# Design review: a minibinder for a DUF433 protein

A tyrosine at the end of a run of arginines marks the binding site on this target, a DUF433 domain-containing protein from Chloroflexota. The site also takes in a leucine-rich helix and a region of strands and loops. The binder is a helical miniprotein of 92 residues. All structures and binding effects here come from a prediction model's assessment of the interface, not from measurement.

Target sequence: MGASTMLGMPAAVDVPLRTEDGVIRVGRSRVTLDAVIADFHGGASPEEIARHYSALHVSDVYLVIGYYLRNQADIDAYIDAQERLAADARRRYEADHPNDPLRERLIAALAEKRNPGG

Starting binder: NEEEELKELKEEVSKIFIKLGEALKNGDEDKVIEILLKNQDKIFRYFKKETGANSKKTIKRAIVRLASKLEKDEKIKSMIIILAWTILEQMN

Folding the sequences together gives this model.
């Protein structure tokens, strides 16, 4: 009695994205979704992206880009929100510290440590 | 393994940010500078490893996320962020 096995059903493929502390990362790496999308917008192929980020498997890059293309509005909003957090932080700081002497002290101290006596 | 090392480094940098926030709340600018000079390499190393992307833009966003998790006072949070960004801008 032969068991008839037609085809193993392909499992639904999970997109290799995980979220930690509001940050979306690719596969088991620390490479962020926004880094992959930035390279993609710069014209890089998935193979080029995987070479740039050696921690990535090219198959994961293909899956992430496919997912992005189907979810562009949501993912673009996510990336924009990340960028706006940085812009908001600078705006708030400058509103409270218009001359910023502490930052200038830090810059001077860092330069002195790098080039003492020179 | 590398994941455990990154977790330990995150804990160290988190403690640094907390101490930085305390010094900022006390207005102790000398202490703020001391903390940052002492720990600049550790801060840089953590955020480069944590992002995996190695771009300044991505690293700057990671600094915002960690500071936002650790400090709820908006003024102090923005100061931590700007000072940490300054370290990264000066180390390249």
């Amino acid at each position: 009695m032969g068991a008839s096995t037609m085809l193993g059903m392909p499992a639904a493929v999970d997109v290799p994205l995980r979220t930690e502390d509001g940050v979306i990362r690719v596969g088991r790496s620390r490479v962020t979704l926004d880094a992959v999308i930035a390279d993609f917008h710069g014209g890089a192929s998935p193979e080029e992206i995987a070479r740039h980020y050696s921690a990535l498997h090219v198959s994961d890059v293909y899956l992430v880009i496919g997912y992005y293309l189907r979810n562009q509005a949501d993912i673009d909003a996510y990336i924009d929100a990340q960028e706006r957090l940085a812009a908001d932080a600078r705006r708030r700081y400058e509103a409270d510290h218009p001359n910023d002497p502490l930052r200038e002290r830090l810059i001077a101290a860092l330069a002195e440590k790098r080039n003492p006596g020179g | 393994n590398e994941e455990e090392e990154l977790k330990e480094l995150k804990e160290e940098v988190s403690k640094i940010f907390i101490k930085l926030g305390e010094a900022l709340k006390n207005g102790d600018e000398d202490k703020v500078i001391e903390i940052l000079l002492k720990n600049q390499d550790k801060i840089f190393r953590y955020f480069k490893k944590e992002t995996g992307a190695n771009s300044k833009k991505t690293i700057k966003r990671a600094i915002v996320r960690l500071a936002s998790k650790l400090e709820k006072d908006e003024k102090i949070k923005s100061m931590i962020i700007i000072l940490a960004w300054t370290i990264l801008e000066q180390m390249n």

Each variant is made from, and compared with, the reference, meaning the best design so far. Edits are always in the binder.

## 1. Arg61 to His

Arg61, in helix 3, forms salt bridges with target Asp34 and Glu83 and lies against Gln82. Histidine is predicted to leave binding about the same, so the reference stands. It still touches Gln82 and Glu83 without the bridges, suggesting that those charge pairs bring little net benefit.

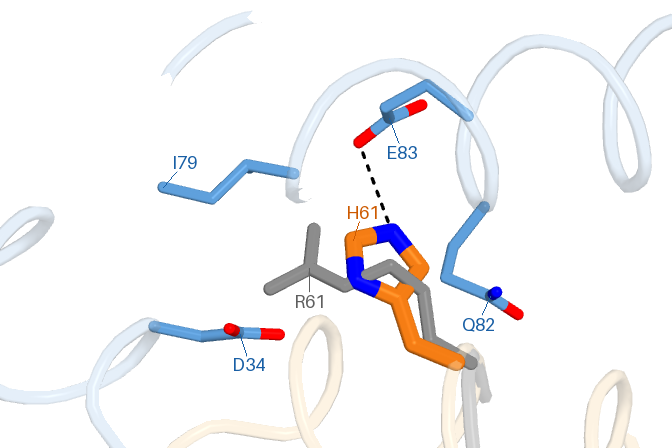
Arg61 to His near target Asp34, Gln82 and Glu83, with the old side chain gray, the new one orange and target residues blue. The close-ups each come from a single predicted structure, whose polar contacts are dashed; the text goes by what most predictions agree on, which may be fewer bonds.

## 2. Arg61 to Met, Ile82 to Val

Arg61 pairs with target Asp34 and Glu83, while Ile82, in helix 4, rests on target Arg90 and Tyr93. Together the edits are expected to enhance affinity, and both are carried forward. Met61 lies along target Gln82 and Glu83, Val82 keeps isoleucine's partners, and binder Ile87 now reaches target Leu106 and Leu110. Helix 4 may seat better, though neither edit can be credited alone.

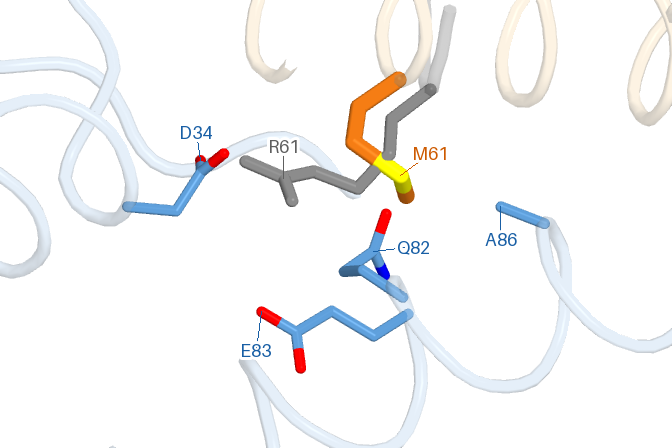
Arg61 to Met among target Asp34, Gln82, Glu83 and Ala86.

## 3. Ser78 to Val

Ser78, in helix 4, sits against target Ala89 and Arg92. The edit is predicted to impair binding and is dropped. Valine keeps Ala89 but trades Arg92 for Tyr93, and binder Glu74 also loses its packing against Arg92. A branched, nonpolar group probably suits this charged neighbourhood poorly.

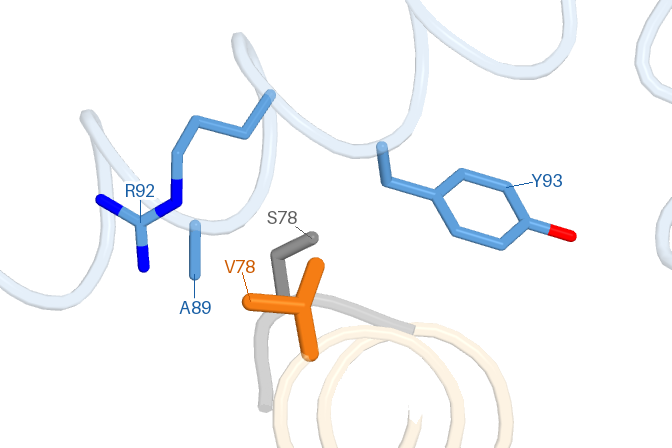
Ser78 to Val beside target Ala89, Arg92 and Tyr93.

## 4. Lys69 to Gln, Val82 to Thr

Lys69, in helix 3, forms a salt bridge with target Asp21, and Val82 touches target Arg90 and Tyr93. This pair is expected to reduce affinity, leaving the reference unchanged. Gln69 finds no lasting partner, and Thr82 retains only Tyr93. The cost could come from the lost bridge or from placing a hydroxyl where a methyl group sat.

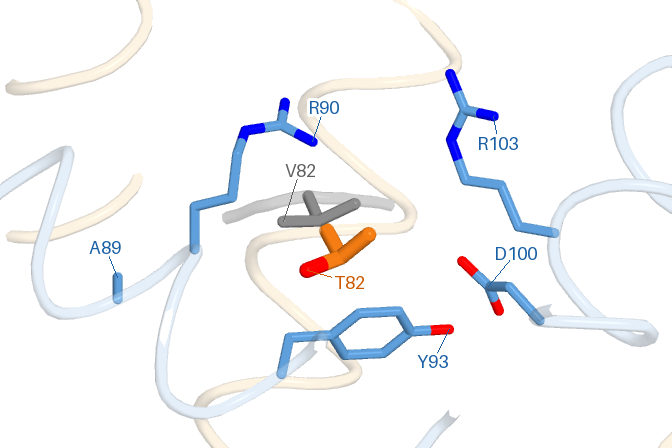
Val82 to Thr with target Arg90, Tyr93 and their neighbours.

## 5. Glu74 to Ile, Ile87 to Phe

In helix 4, Glu74 leans on target Arg92, and Ile87 on target Leu106 and Leu110. The variant is predicted to impair binding and is set aside. Ile74 still meets Arg92, but Phe87 touches only Leu110. The rigid ring may fit the leucines poorly, or position 74 may prefer a polar residue.

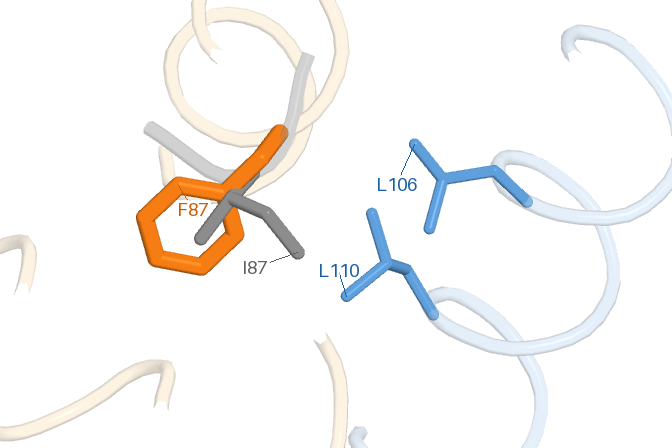
Ile87 to Phe beside target Leu106 and Leu110.

## 6. Leu6 to Tyr, Ser78 to Asp

Leu6, in helix 1, contacts target loop residue Arg30, and Ser78 contacts target Ala89 and Arg92. The combination is predicted to improve binding and becomes the reference. Tyr6 stays against Arg30, while Asp78 keeps serine's contacts and adds a salt bridge to Arg92. That charge pairing is a plausible cause, but aromatic rings also associate well with arginine, so either edit may contribute.

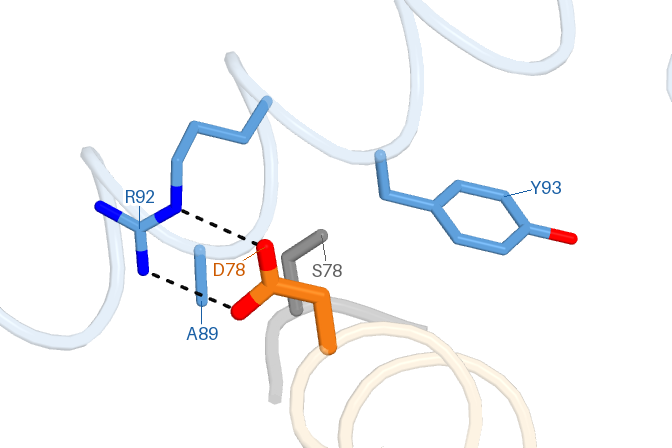
Ser78 to Asp beside target Ala89, Arg92 and Tyr93.

## 7. Thr58 to Ile

Thr58, in helix 3, only grazes target Thr32, Asp34 and Ala35. Isoleucine is expected to enhance affinity and is kept. It settles against Asp34 and Ala35 with no contacts changing elsewhere, so the larger nonpolar side chain probably fills space that threonine leaves open.

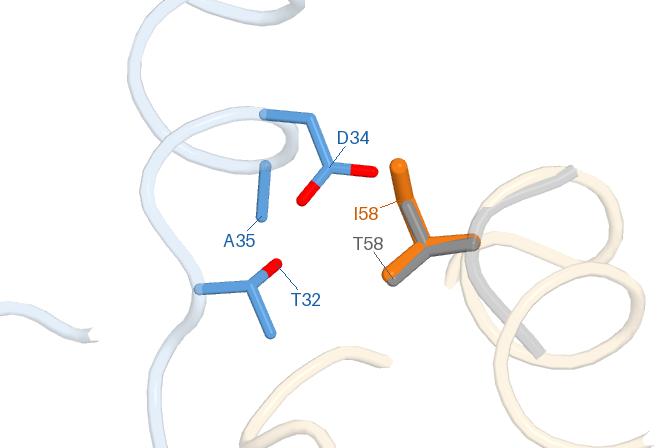
Thr58 to Ile near target Thr32, Asp34 and Ala35.

## 8. Glu29 to Thr, Leu37 to Val

In helix 2, Glu29 touches target Leu102 and pairs with Arg105. Leu37 covers target Ala109 and Leu110 and has a backbone hydrogen bond to Lys113. These edits are expected to reduce affinity, and neither is retained. Thr29 replaces the salt bridge with a hydrogen bond. Val37 touches Ala109 and Lys113 but misses Leu110, and binder Ile87 loses target Leu106 and Leu110. Weaker charge pairing or rearranged hydrophobic packing could be responsible.

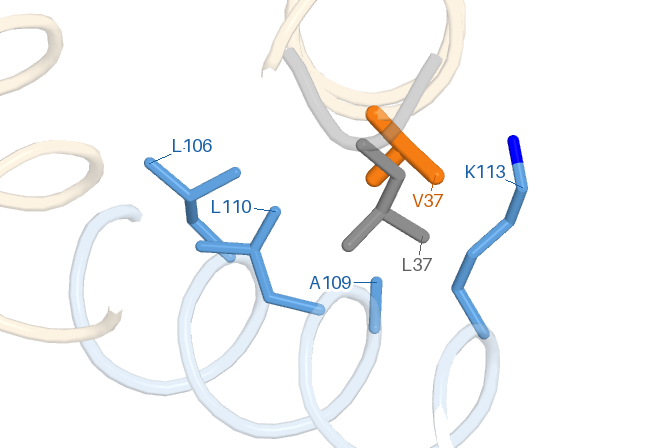
Leu37 to Val facing target Leu106, Ala109, Leu110 and Lys113.

## 9. Val64 to Ala

Val64, in helix 3, rests on target Leu85 and Ala86. Trimming it is predicted to impair binding, so valine stays. Alanine has the same partners, so the contacts alone do not explain the result; it may simply bury less nonpolar surface.

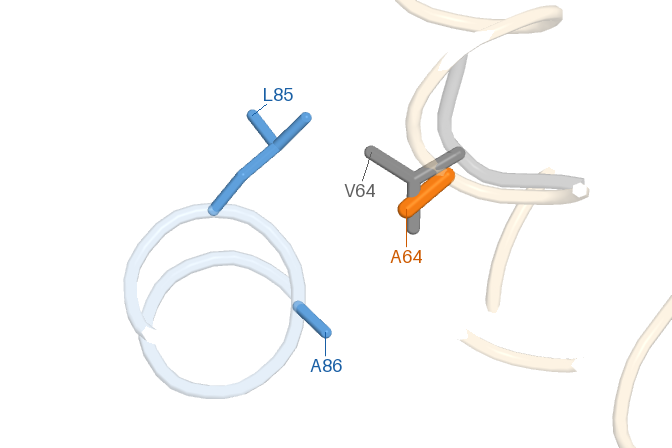
Val64 to Ala against target Leu85 and Ala86.

## 10. Asp30 to Gln, Ile58 to Lys

Asp30, in helix 2, makes a salt bridge with target Arg105, and Ile58 covers target Asp34 and Ala35. The pair is expected to reduce affinity and is discarded. Gln30 hardly reaches Arg105. Lys58 keeps Ala35 and gains a salt bridge to target Asp39 and a hydrogen bond to target Tyr53, but binder Thr51 loses its backbone bond to target Thr32. The new polar contacts apparently fail to repay the losses.

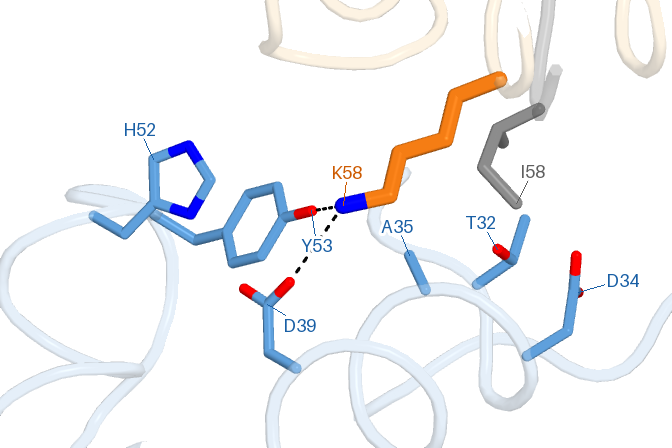
Ile58 to Lys among target Asp34, Ala35, Asp39 and Tyr53.

## 11. Lys49 to Leu, Leu88 to Val

Lys49, in helix 2, brushes target Arg30, while Leu88, in helix 4, has no consistent target partner. Predicted binding hardly moves, and the reference is unchanged. Leu49 makes a backbone hydrogen bond to Arg30, and Val88 remains unengaged. Both side chains seem peripheral.

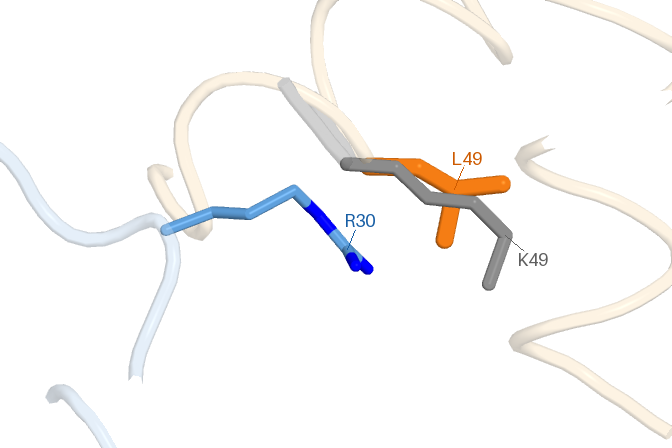
Lys49 to Leu beside target Arg30.

## 12. Val64 to Leu, Trp85 to Ile

Val64 meets target Leu85 and Ala86, and Trp85, in helix 4, spans target Ala86 and Arg90. The variant is predicted to impair binding severely and is dropped. Leu64 keeps valine's partners, whereas Ile85 loses Arg90 and scarcely reaches Ala86. Binder Thr51 also loses its backbone bond to target Thr32. Removing the broad indole is a likely cause, though crowding by leucine cannot be excluded.

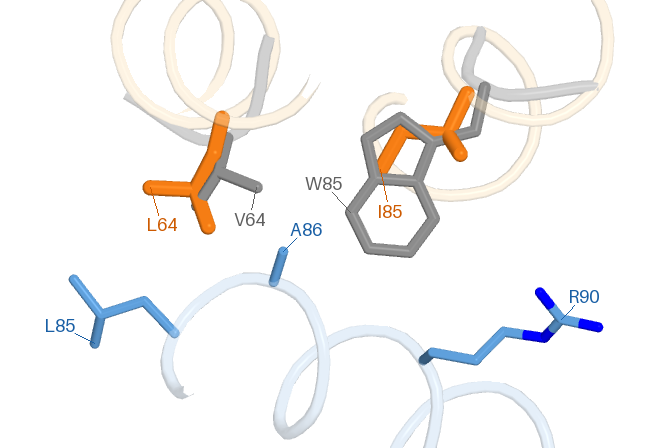
Val64 to Leu and Trp85 to Ile with target Leu85, Ala86 and Arg90.

## 13. Thr51 to Val, Ala53 to Ser

Thr51, in helix 2, bonds backbone to backbone with target Thr32, and Ala53, in the following loop, touches target Tyr53. Expected to enhance affinity, these edits both join the reference. Val51 keeps the backbone bond and adds packing against Thr32, while Ser53 adds a hydrogen bond to the tyrosine. Each seems to reinforce an existing contact, although their shares are unknown.

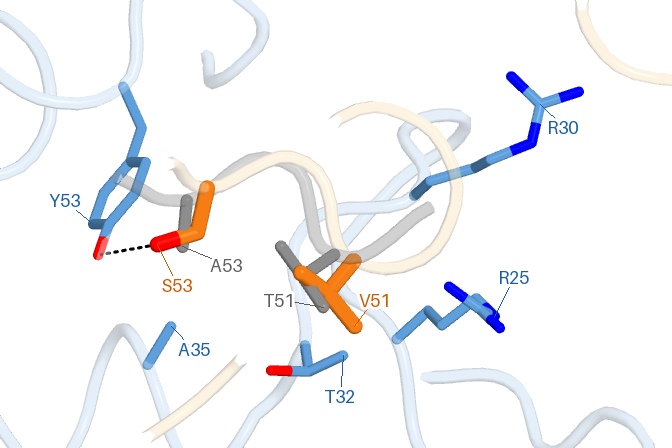
Thr51 to Val and Ala53 to Ser near target Arg25, Thr32 and Tyr53.

## 14. Met79 to Thr

Met79, in helix 4, lies across target Tyr93 and His97. No appreciable change in affinity is expected, and methionine stays. The shorter threonine keeps Tyr93 but not His97, so that contact may be dispensable, or offset by a new backbone bond from binder Lys49 to target Arg30.

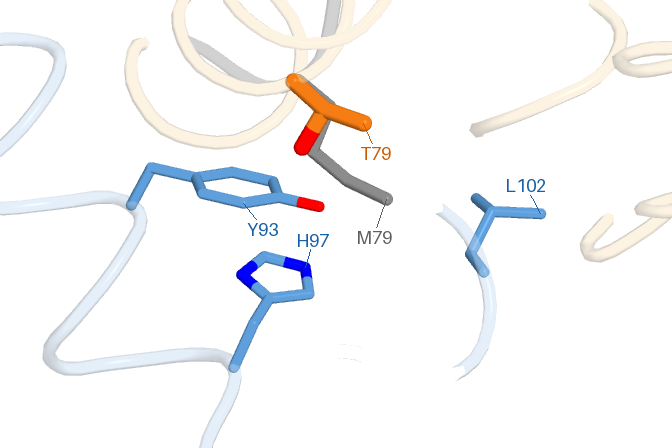
Met79 to Thr near target Tyr93, His97 and Leu102.

## 15. Glu74 to Gln

In this reference, Glu74 both touches target Arg92 and forms a salt bridge with it. Glutamine is predicted to bind about equally well and is not adopted. It preserves the packing and hydrogen bonds to Arg92. A neutral polar group may suffice because binder Asp78 already offers that arginine a negative charge.

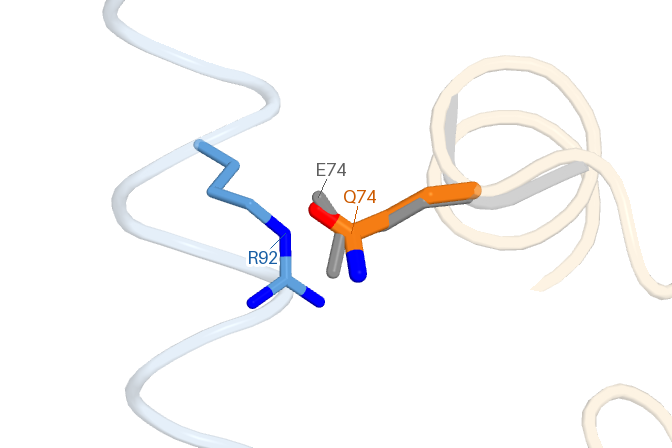
Glu74 to Gln beside target Arg92.

## 16. Leu24 to Tyr, Val51 to Trp

Leu24, in helix 1, skims target Leu102, and Val51 holds target Thr32 through packing and a backbone bond. The edits are expected to reduce affinity sharply and are not kept. Tyr24 meets Leu102 and hydrogen bonds to target His97. Trp51 touches target Arg25 and Thr32, but the backbone bond disappears, as do the hydrogen bonds from binder Glu50 and Ser53 to target Arg25 and Tyr53. The bulky indole may pry this segment away, although its effect is not isolated.

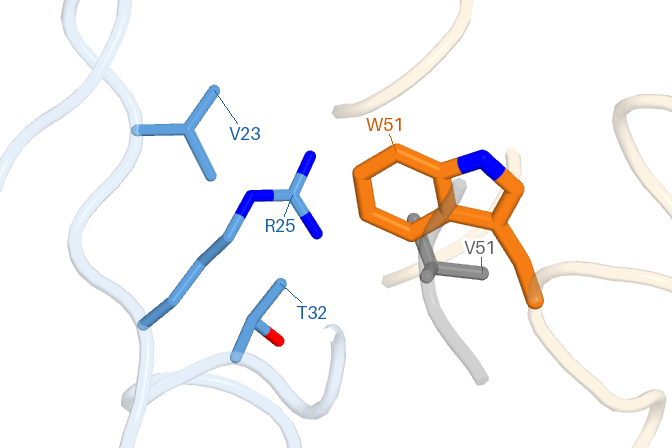
Val51 to Trp near target Val23, Arg25 and Thr32, with the old binder overlaid on the new pose.

## 17. Arg65 to Val

Arg65, in helix 3, lies against target strand residue Val23 and hydrogen bonds to target Gln82. This single edit is predicted to impair binding greatly, so arginine remains. Valine keeps Val23 but cannot bond to Gln82. The position appears to need a long side chain with a polar tip.

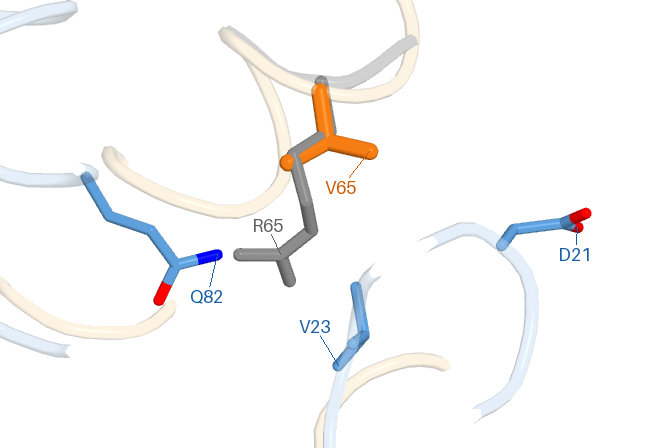
Arg65 to Val among target Asp21, Val23 and Gln82.

## 18. Tyr6 to Lys, Leu83 to Arg

Tyr6 rests on target Arg30, and Leu83, in helix 4, nestles among target Leu102, Arg103 and Leu106. The variant is expected to reduce affinity substantially and is set aside. Lys6 puts a positive charge beside Arg30. Arg83 keeps Leu102 and finds polar partners in target Tyr93 and Asp100, but leaves Arg103 and Leu106, and binder Thr86 loses its hydrogen bond to Arg103. Repulsion and lost hydrophobic packing may both contribute.

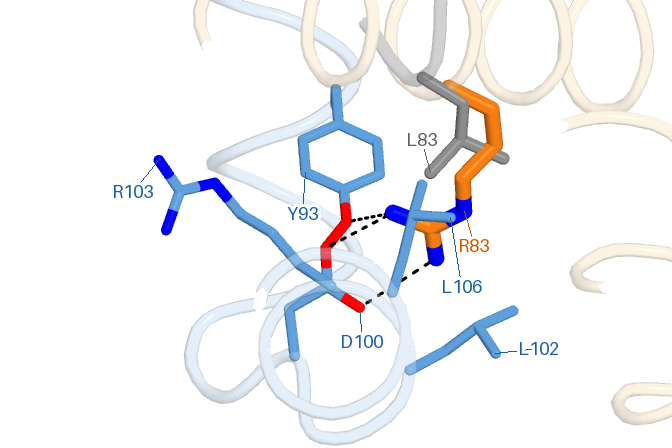
Leu83 to Arg among target Tyr93, Asp100, Leu102, Arg103 and Leu106.

## 19. Val82 to Trp, Gln90 to Leu

Val82 touches target Tyr93. Gln90, near the end of helix 4, contacts target Ile107 and Leu110 and has a backbone hydrogen bond to Arg114. Together the edits are predicted to impair binding markedly, and the reference holds. Trp82 adds contact with target Arg103, while Leu90 keeps its packing but loses the Arg114 bond. Binder Met61 and Asp78 lose target Ala86 and Ala89, respectively. The large ring may displace the binder, or the lost bond may matter.

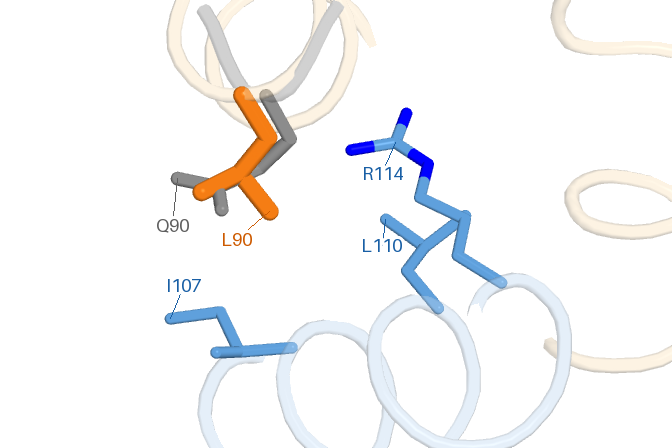
Gln90 to Leu beside target Ile107, Leu110 and Arg114.

## The resulting design

Variant 13 is the best overall and is predicted to bind far better than the start. It carries Leu6 to Tyr, Thr51 to Val, Ala53 to Ser, Thr58 to Ile, Arg61 to Met, Ser78 to Asp and Ile82 to Val.

Final binder: NEEEEYKELKEEVSKIFIKLGEALKNGDEDKVIEILLKNQDKIFRYFKKEVGSNSKKIIKMAIVRLASKLEKDEKIKDMIIVLAWTILEQMN

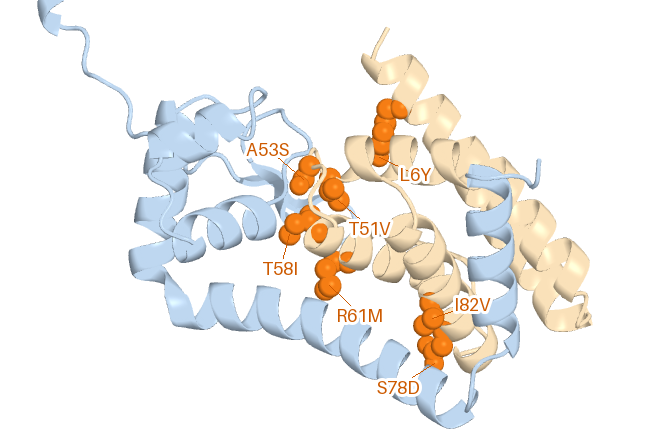
The final complex, with the target pale blue, the binder pale orange and side chains that differ from the start as orange spheres.

## What this target wants from a binder

Single edits give the clearest guidance in binder helix 3. The predictions favor isoleucine at 58 against target Asp34 and Ala35, valine over alanine at 64, and arginine at 65 reaching target Gln82. Position 61 can do without its salt bridges.

On the less direct evidence of paired edits, they favor aliphatic side chains at binder 37, 83 and 87 along the target's leucine-rich helix, a broad tryptophan at 85, and compact valines at 51 and 82. They also favor meeting target Arg30 with tyrosine at 6, target Arg92 with aspartate at 78, target Arg105 with acids at 29 and 30, and target Tyr53 with serine at 53. Binder positions 49, 74, 79 and 88 allow some latitude.

The predictions disfavor valine at binder 78 and variants that bring positive charge to 6, 58 or 83, or tryptophan to 51 or 82. They favor preserving the backbone bond to target Thr32, since every variant that loses it is expected to bind more weakly.